# Fitting a nanobody to a bacterial ABM domain-containing protein

The starting design is a nanobody whose three binding loops, CDR1 to CDR3, rest on a mostly helical face of its target, a bacterial ABM domain-containing protein. Every structure and binding outcome here is a computational prediction, not an experimental measurement.

Target sequence: MVDNCVSIHPYFVIKPGCSDQFREVCKKFISKTSSEQGCLYYGFSFAGHQAFCREGYVDADAALLHLDNVGVVIQEALQYAEIERLEIHGNADQLDILKEKVAALNPVLFTLEQGFRH

Starting nanobody: QVQLVETGGGLVQPGGSLRLSCTASGFTDYFVIMNWVRQAPGKGLEWLSGIFTSNGNTYYADSVKGRFTISRDNAKNTLYLQMNSLQPDDTAVYFCARSGAFTPRGEYDYWGQGTQVTVSS

Here is the predicted structure of the unmutated complex.
């Protein structure tokens, strides 16, 4: 079975005193993302002043549309947090579709080799 | 390699207008912000405006909102800043600068050489 899911793994570090403001920005992310037909799952998880977005898209094109859709919200988030690390995971074909377009975001690309998705 | 070249600066009277241009050469990445930044004499850098290359969304500093308009001509790979209602405190060197869409404001990887704008009666 071919798994074309592309997952995006942003690791945020919330700036001192900015926890409430960052959480308000998360609501904007959720609001803009909730209408995306290609979004499979989307949620923010927290560990102290660290935050992560657990997010997956049906394919690379859906992931690119998401990045377009939330670009303005990302800039707002960067007032209250830094992105410590960005990873994008997907099979080789899907990563080939997006890699040139996302290069300026400096992601680490993880090629999916083994696994499944129900 | 991306190169950025600003033009359109000059001397203008208070209340006047100028349009700055920034021509990019080389390949432009998809998820970047093209920005206008200025430096007044004896002062630090001030971010003014930005535009996302992927979707055309624009952003403005409060100090210039309503007076300045950023735009981009995709076919000519040219960034513009329309500046209206100019005042003496708008006197500065104006730079075109690029940042990644996920990098903090103020972290630019390519800069132009700048163009002087002087507002004086």
């Amino acid at each position: 079975m071919v798994d074309n899911c592309v997952s995006i793994h942003p690791y945020f570090v919330i700036k001192p005193g900015c926890s409430d403001q960052f959480r308000e920005v998360c609501k904007k992310f959720i609001s803009k993302t909730s209408s995306e037909q290609g979004c499979l799952y989307y949620g923010f998880s927290f560990a102290g002043h660290q935050a992560f977005c657990r997010e997956g898209y049906v394919d690379a094109d859906a992931a690119l549309l998401h990045l377009d859709n939330v670009g303005v919200v990302i800039q707002e988030a960067l007032q209250y947090a830094e992105i410590e690390r960005l990873e994008i995971h997907g099979n080789a074909d899907q990563l080939d579709i997006l890699k040139e377009k996302v290069a300026a975001l400096n992601p680490v690309l993880f090629t999916l080799e083994q696994g499944f998705r129900h | 390699q991306v190169q950025l070249v600003e033009t359109g600066g000059g001397l203008v009277q208070p209340g006047g207008s100028l349009r700055l241009s920034c021509t990019a050469s080389g390949f432009t990445d998809y998820f970047v912000i093209m920005n206008w930044v200025r430096q007044a004499p004896g002062k630090g850098l001030e971010w003014l405006s930005g535009i996302f290359t992927s979707n055309g969304n624009t952003y403005y500093a409060d100090s210039v909102k309503g007076r300045f308009t950023i735009s981009r001509d995709n076919a000519k790979n040219t960034l513009y800043l329309q500046m209206n209602s100019l005042q003496p405190d708008d006197t500065a060197v104006y730079f075109c600068a690029r940042s990644g869409a996920f990098t903090p404001r103020g972290e630019y990887d390519y800069w132009g050489q700048g163009t002087q704008v002087t507002v004086s009666s």

Residues are numbered sequentially along each chain, not by an antibody scheme. In CDR1, F31 lies among target L64, L67, D68, K101, V102 and L105. In CDR2, F52 meets target G71 and Q75, while S54 and N55 hydrogen-bond to target D68. In CDR3, F102 occupies a hydrophobic patch formed by target L67, I74, I83, L86 and L105.

All changes are in the binder. Each candidate is built from, and compared with, the parent sequence, meaning the best design so far.

## The hydrophobic face and its polar edges

What does A101M/T103S do in CDR3?

Prediction: The modelled interface improves greatly, and this candidate becomes the parent sequence. Binder M101 keeps alanine's backbone hydrogen bond to target Q75 and also reaches target L67, G71 and L105. Binder S103 forms a backbone hydrogen bond to Q75, which threonine only brushed. That glutamine also gains a hydrogen bond from binder Y59 and loses contact with binder F52. Added nonpolar burial and hydrogen bonding may both contribute.

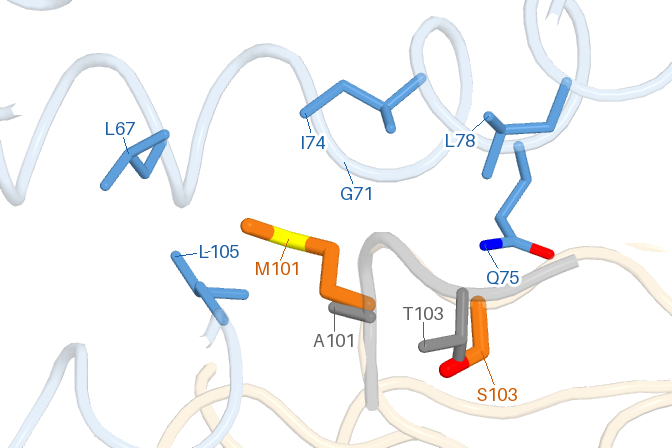
A101M/T103S near target L67, G71, Q75 and L105, with old side chains in gray, new ones in orange and target residues in blue. Each close-up shows one of several predicted models, with close polar atoms joined by dashes; only those that persist from model to model count as bonds in the text.

How does F31Y/N57E, spanning CDR1 and CDR2, compare?

Prediction: It performs about the same in silico, so the parent sequence stays. Binder Y31 keeps most of phenylalanine's packing and adds hydrogen bonds to target D68 and the backbone of target L64, while binder E57 settles against target V72. The new bonds may only repay the cost of taking polar groups out of water.

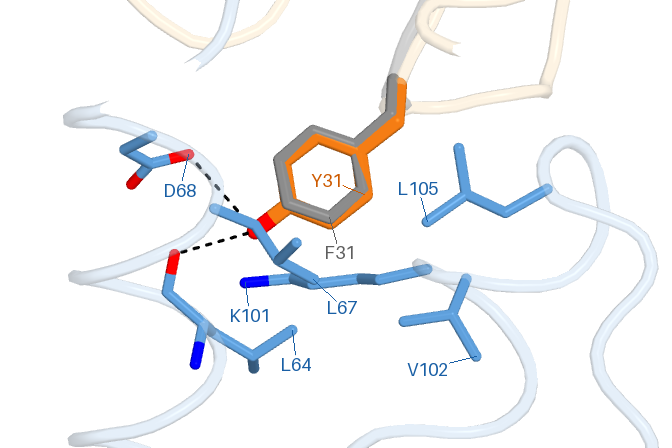
F31Y among target L64, L67, D68, K101, V102 and L105.

What happens with F31Y/N57E/Y59R/F102M?

Prediction: This candidate is predicted to bind better, and all four changes carry forward. Binder Y31 and E57 make much the same contacts as in the previous candidate. Binder R59 lies against target V72, giving up tyrosine's bond to target Q75, and binder F52 regains contact with Q75. Binder M102 holds the hydrophobic patch except for target L67, and binder S54 loses its hydrogen bond to target D68. Since F31Y/N57E alone is neutral, the gain probably involves Y59R, F102M or both.

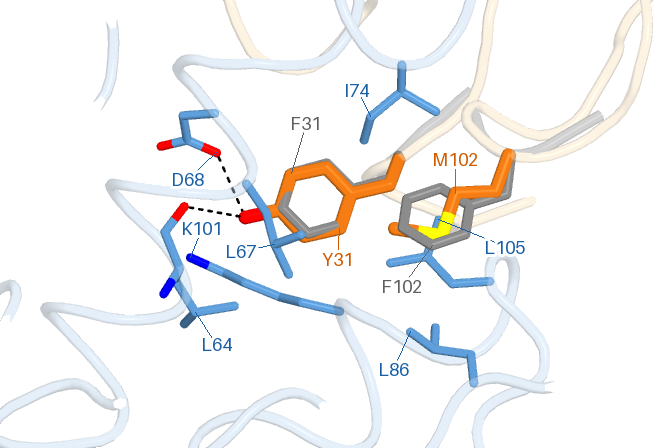
F31Y and F102M with target L64, L67, D68, I74, L86 and L105.

## Around target D68, V72 and K101

What is the effect of Y30L in CDR1?

Prediction: The calculation disfavors it, and tyrosine stays. Binder Y30 rests against target K101, whereas leucine only grazes that lysine and target D68. A broad ring probably covers the lysine's long hydrocarbon stem better than a shorter, branched chain does.

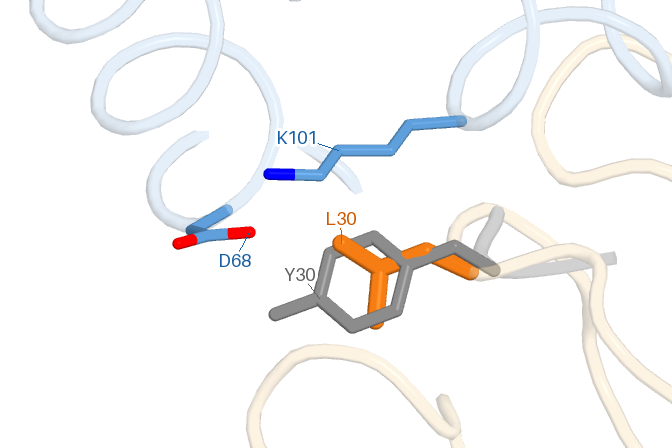
Y30L beside target D68 and K101.

How does F52M/S54K/M101L/M102V fare?

Prediction: It underperforms severely in silico and is dropped. In the parent sequence, these positions cover a stretch from target D68, G71 and V72 to the hydrophobic patch around target I83 and L86. The candidate cannot be placed reliably on the target, so no particular change or contact can be blamed.

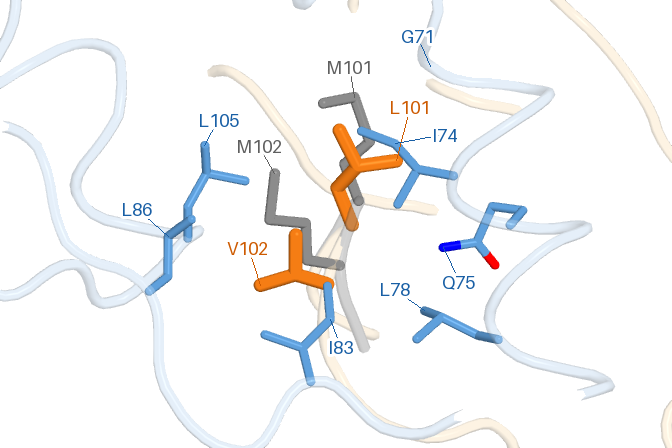
M101L and M102V near target G71, I74, I83, L86 and L105.

What does S54D do in CDR2?

Prediction: The modelled interface deteriorates, so serine is kept. Binder S54 sits against target D68, and aspartate brings a second negative charge close to that carboxylate. Repulsion is the likely cause.

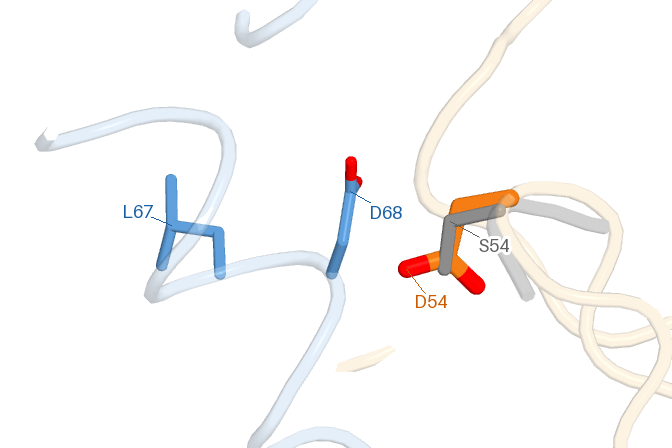
S54D next to target L67 and D68.

What follows from Y31V/N55K?

Prediction: The pair is predicted to bind much worse and is set aside. Binder V31 still touches target L67, V102 and L105, but loses tyrosine's hydrogen bonds and its contact with target L64, D68 and K101. Binder K55 leans on D68 without asparagine's bond to its backbone, and binder M101 trades target L105 for I74. A restored bond from binder S54 to D68 apparently cannot compensate, and either change could carry the loss.

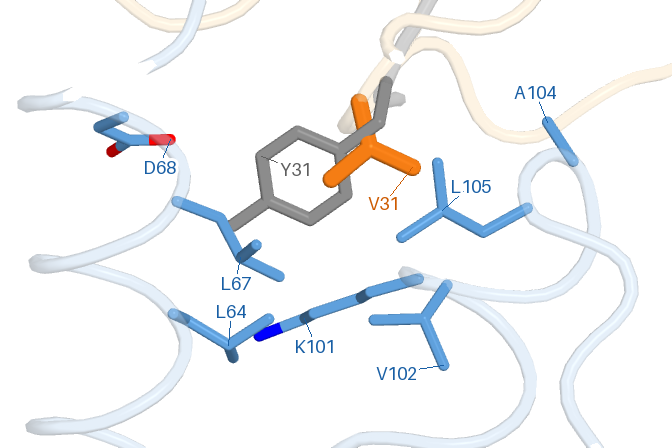
Y31V among target L64, L67, D68, K101, V102 and L105.

What if the charge at binder position 57 is reversed with E57R?

Prediction: The calculation strongly disfavors the reversal, and glutamate remains. Binder E57 lies against target V72, but the arginine variant has no dependable docked arrangement. Charge or bulk could matter, although a contact with valine does not explain so large an effect.

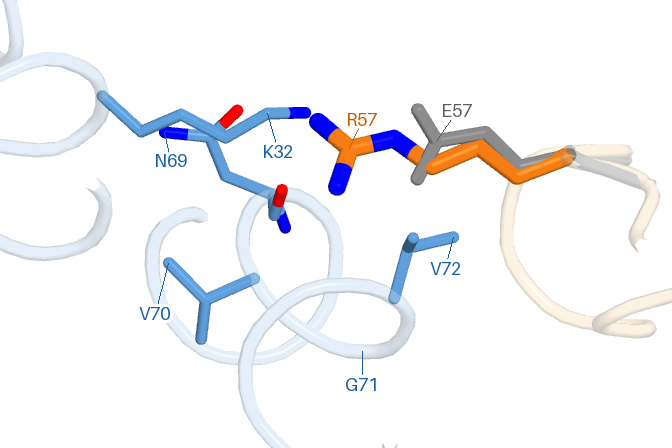
E57R laid onto the parent sequence's pose, near target K32, N69, G71 and V72.

How does Y30D/I33L/F52I/S103G, which touches all three loops, compare?

Prediction: It is predicted to bind far worse and is not retained. In the parent sequence, binder Y30 meets target K101, while binder I33, F52 and S103 all engage target Q75. Disturbing several neighbors of that glutamine at once may be costly, but the candidate's placement is too uncertain to tell.

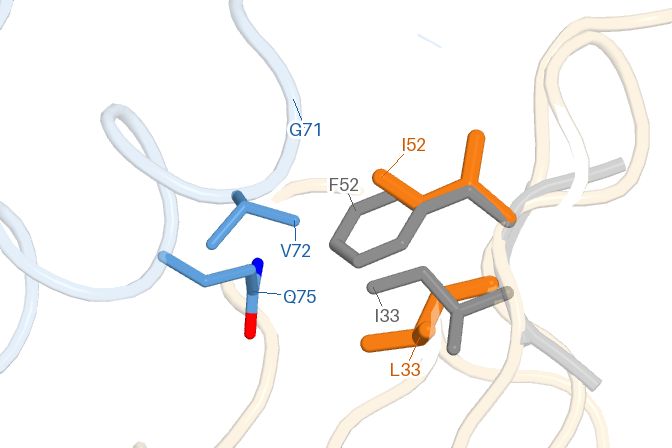
F52I and I33L overlaid on the parent sequence's pose, with target G71, V72 and Q75.

## From target G71 to L78, and across to A104

What does P104L do in CDR3?

Prediction: This candidate underperforms in silico, so proline stays. Binder L104 packs against target L78, which proline hardly reaches, so the contacts do not explain the decline. One possibility is that proline's rigid backbone helps shape the loop.

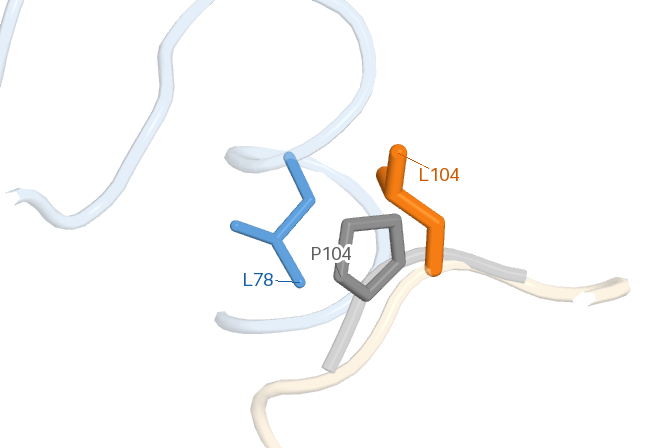
P104L beside target L78.

What happens with F52H in CDR2?

Prediction: The modelled interface deteriorates sharply, and the change is discarded. Histidine keeps phenylalanine's contacts with target G71 and V72 but loses target Q75. Glycine leaves a flat spot on a helix, and a smaller, more polar ring probably covers this stretch less well.

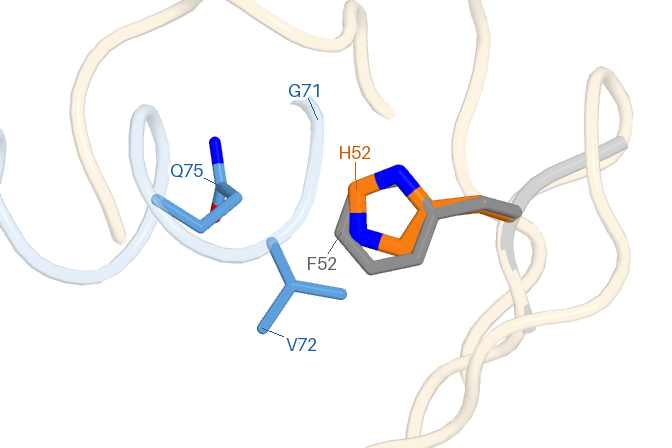
F52H against target G71, V72 and Q75.

How does D29W in CDR1 fare?

Prediction: It is heavily disfavored by the calculation, and aspartate is retained. Binder D29 touches target A104, whereas tryptophan finds no lasting contact, although binder S54 regains its bond to target D68. The large ring may fit poorly here, or aspartate may support the loop's conformation.

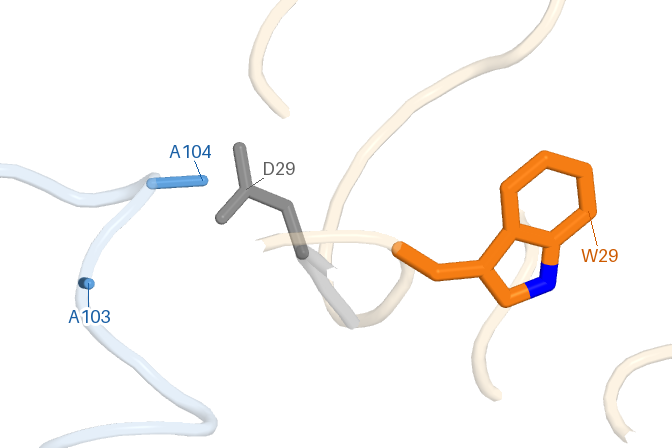
D29W near target A103 and A104.

What is the result of Y30D/N55Y/M101Y/S103Q?

Prediction: The combination is predicted to bind much worse, leaving the parent sequence unchanged. Binder Y101 retains target G71 and the backbone bond to target Q75 but loses methionine's reach to target L67 and L105. Binder Y55 rests on target D68 and N69 without asparagine's hydrogen bond, while binder D30 and Q103 preserve their predecessors' contacts. That points toward M101Y and N55Y, though neither is isolated.

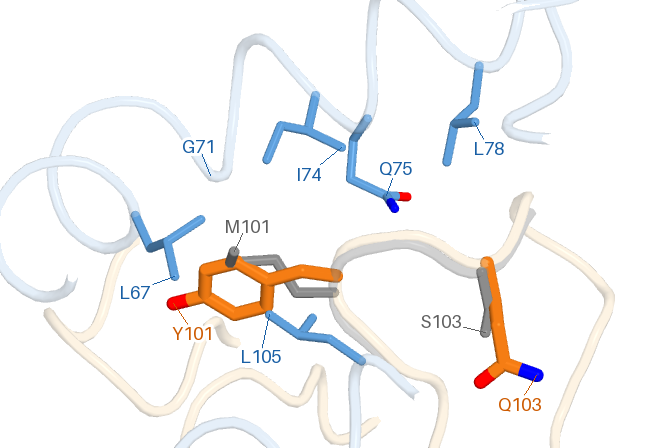
M101Y and S103Q with target L67, G71, Q75 and L105.

## Target Q75 and the loops around it

What comes of R59Y/M102W?

Prediction: It underperforms by a wide margin in silico and is dropped. Binder Y59 leaves target V72 for a hydrogen bond to target Q75. Binder W102 touches the same target residues as methionine (I74, I83, L86 and L105), while binder Y31 loses its packing against target D68. Tryptophan may be too bulky for the patch, but the loss of arginine could matter too.

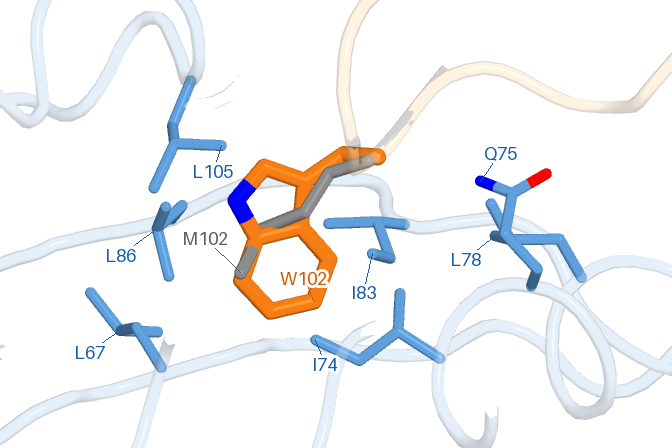
M102W among target L67, I74, I83, L86 and L105.

What does S103Q do by itself?

Prediction: The modelled interface is essentially unchanged, and serine stays. Both residues hydrogen-bond to target Q75 through their backbone, which probably explains the tolerance. This also suggests that S103Q is not the main liability in Y30D/N55Y/M101Y/S103Q.

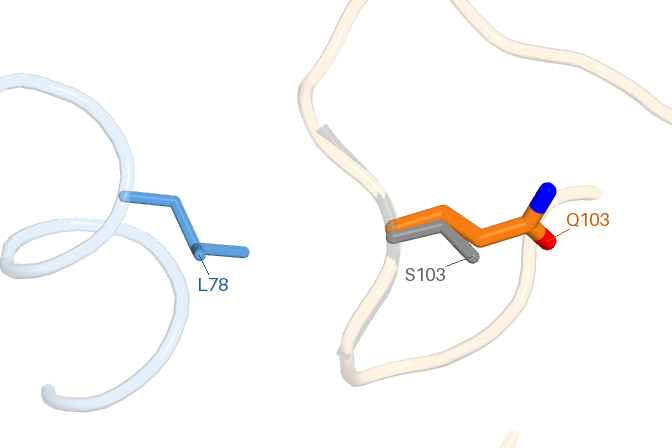
S103Q near target L78.

How does the larger ring of F52W compare?

Prediction: It is predicted to bind worse, so phenylalanine is kept. Tryptophan maintains contact with target G71, V72 and Q75 and adds a hydrogen bond to the G71 backbone, so the contacts alone do not account for the decline. Taken with F52H, the result suggests a site sensitive to ring size and polarity.

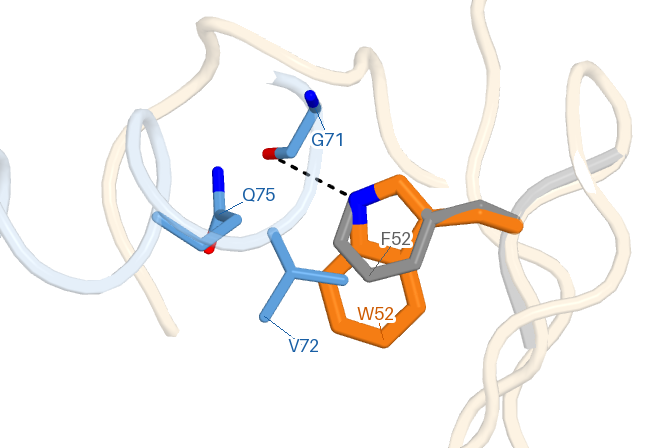
F52W against target G71, V72 and Q75.

What happens when Y31F/M101A restores two starting residues?

Prediction: The calculation disfavors the reversion, and it is not adopted. Binder F31 keeps tyrosine's packing but lacks its bonds to target L64 and D68. Binder A101 keeps the backbone bond to target Q75 but no longer reaches target L67, G71 or L105. Either loss could outweigh the contacts that binder S54 and N55 gain with D68.

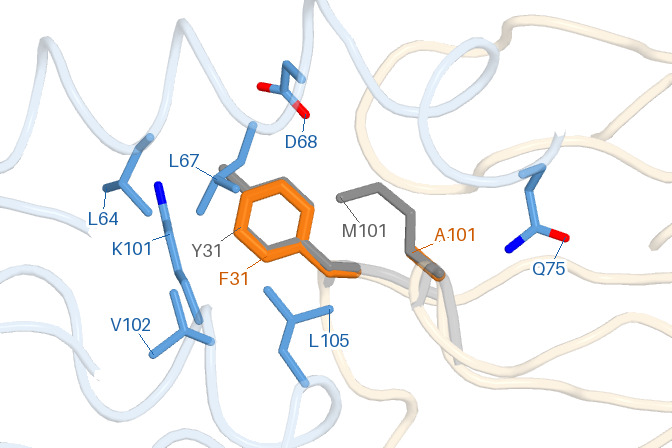
Y31F/M101A with target L64, L67, D68, Q75 and L105.

What is the effect of T53V in CDR2?

Prediction: This candidate outperforms the parent sequence in silico and replaces it. Neither threonine nor valine makes a persistent contact with the target, so the interface offers no direct explanation. Exchanging a hydroxyl for a methyl group might help settle the loop that carries binder F52 and N55.

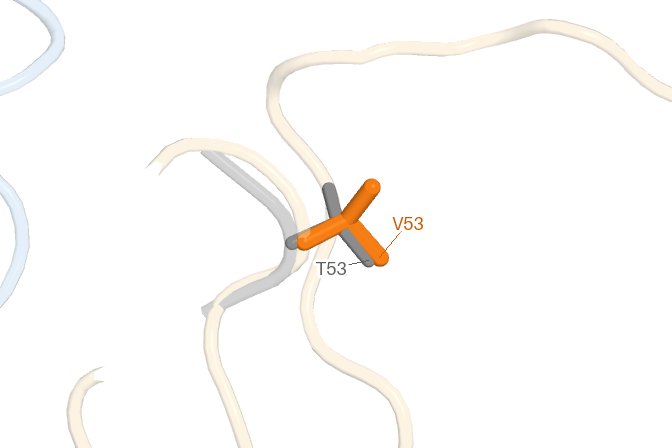
T53V, with no target residue close enough to be drawn.

## The interface as a whole

The best design overall carries F31Y/T53V/N57E/Y59R/A101M/F102M/T103S. It is predicted to bind far better than the starting nanobody, and its interface is modelled with confidence.

Its sequence is: QVQLVETGGGLVQPGGSLRLSCTASGFTDYYVIMNWVRQAPGKGLEWLSGIFVSNGETRYADSVKGRFTISRDNAKNTLYLQMNSLQPDDTAVYFCARSGMMSPRGEYDYWGQGTQVTVSS

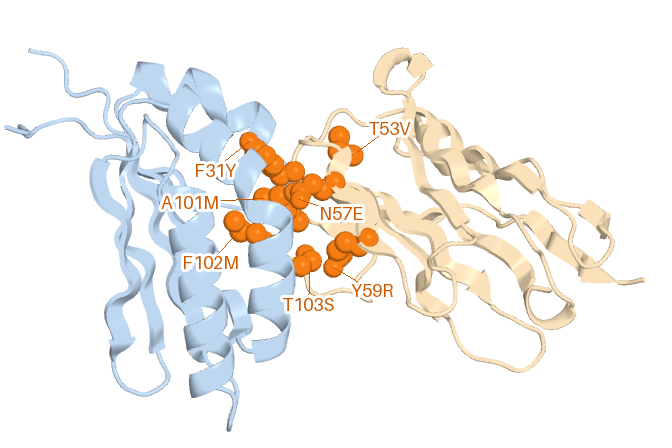
The whole final complex, with the target in pale blue, the binder in pale orange and side chains that differ from the start as orange spheres.

The predictions favor a binder that covers the target's hydrophobic face with well-fitting nonpolar side chains. Flexible methionines at binder positions 101 and 102 span target L67, G71, I74, I83, L86 and L105, while tyrosine at binder position 31 combines broad packing with hydrogen bonds to target L64 and D68. The evidence for all three comes from combined changes. Single changes support phenylalanine at binder position 52, over the helix bearing target G71, V72 and Q75.

Around this core, the calculation favors keeping binder D29, Y30, E57 and P104, with valine at position 53 and a small neutral residue at 54. Binder N55 supplies a hydrogen bond to the target backbone, and binder position 103 accepts serine or glutamine.

The predictions argue against a negative charge beside target D68, arginine at binder position 57, histidine at 52, and tryptophan at 29, 52 or possibly 102. They also caution against judging a change by an added contact alone, since a new hydrogen bond or extra packing can accompany unchanged or worse predicted binding.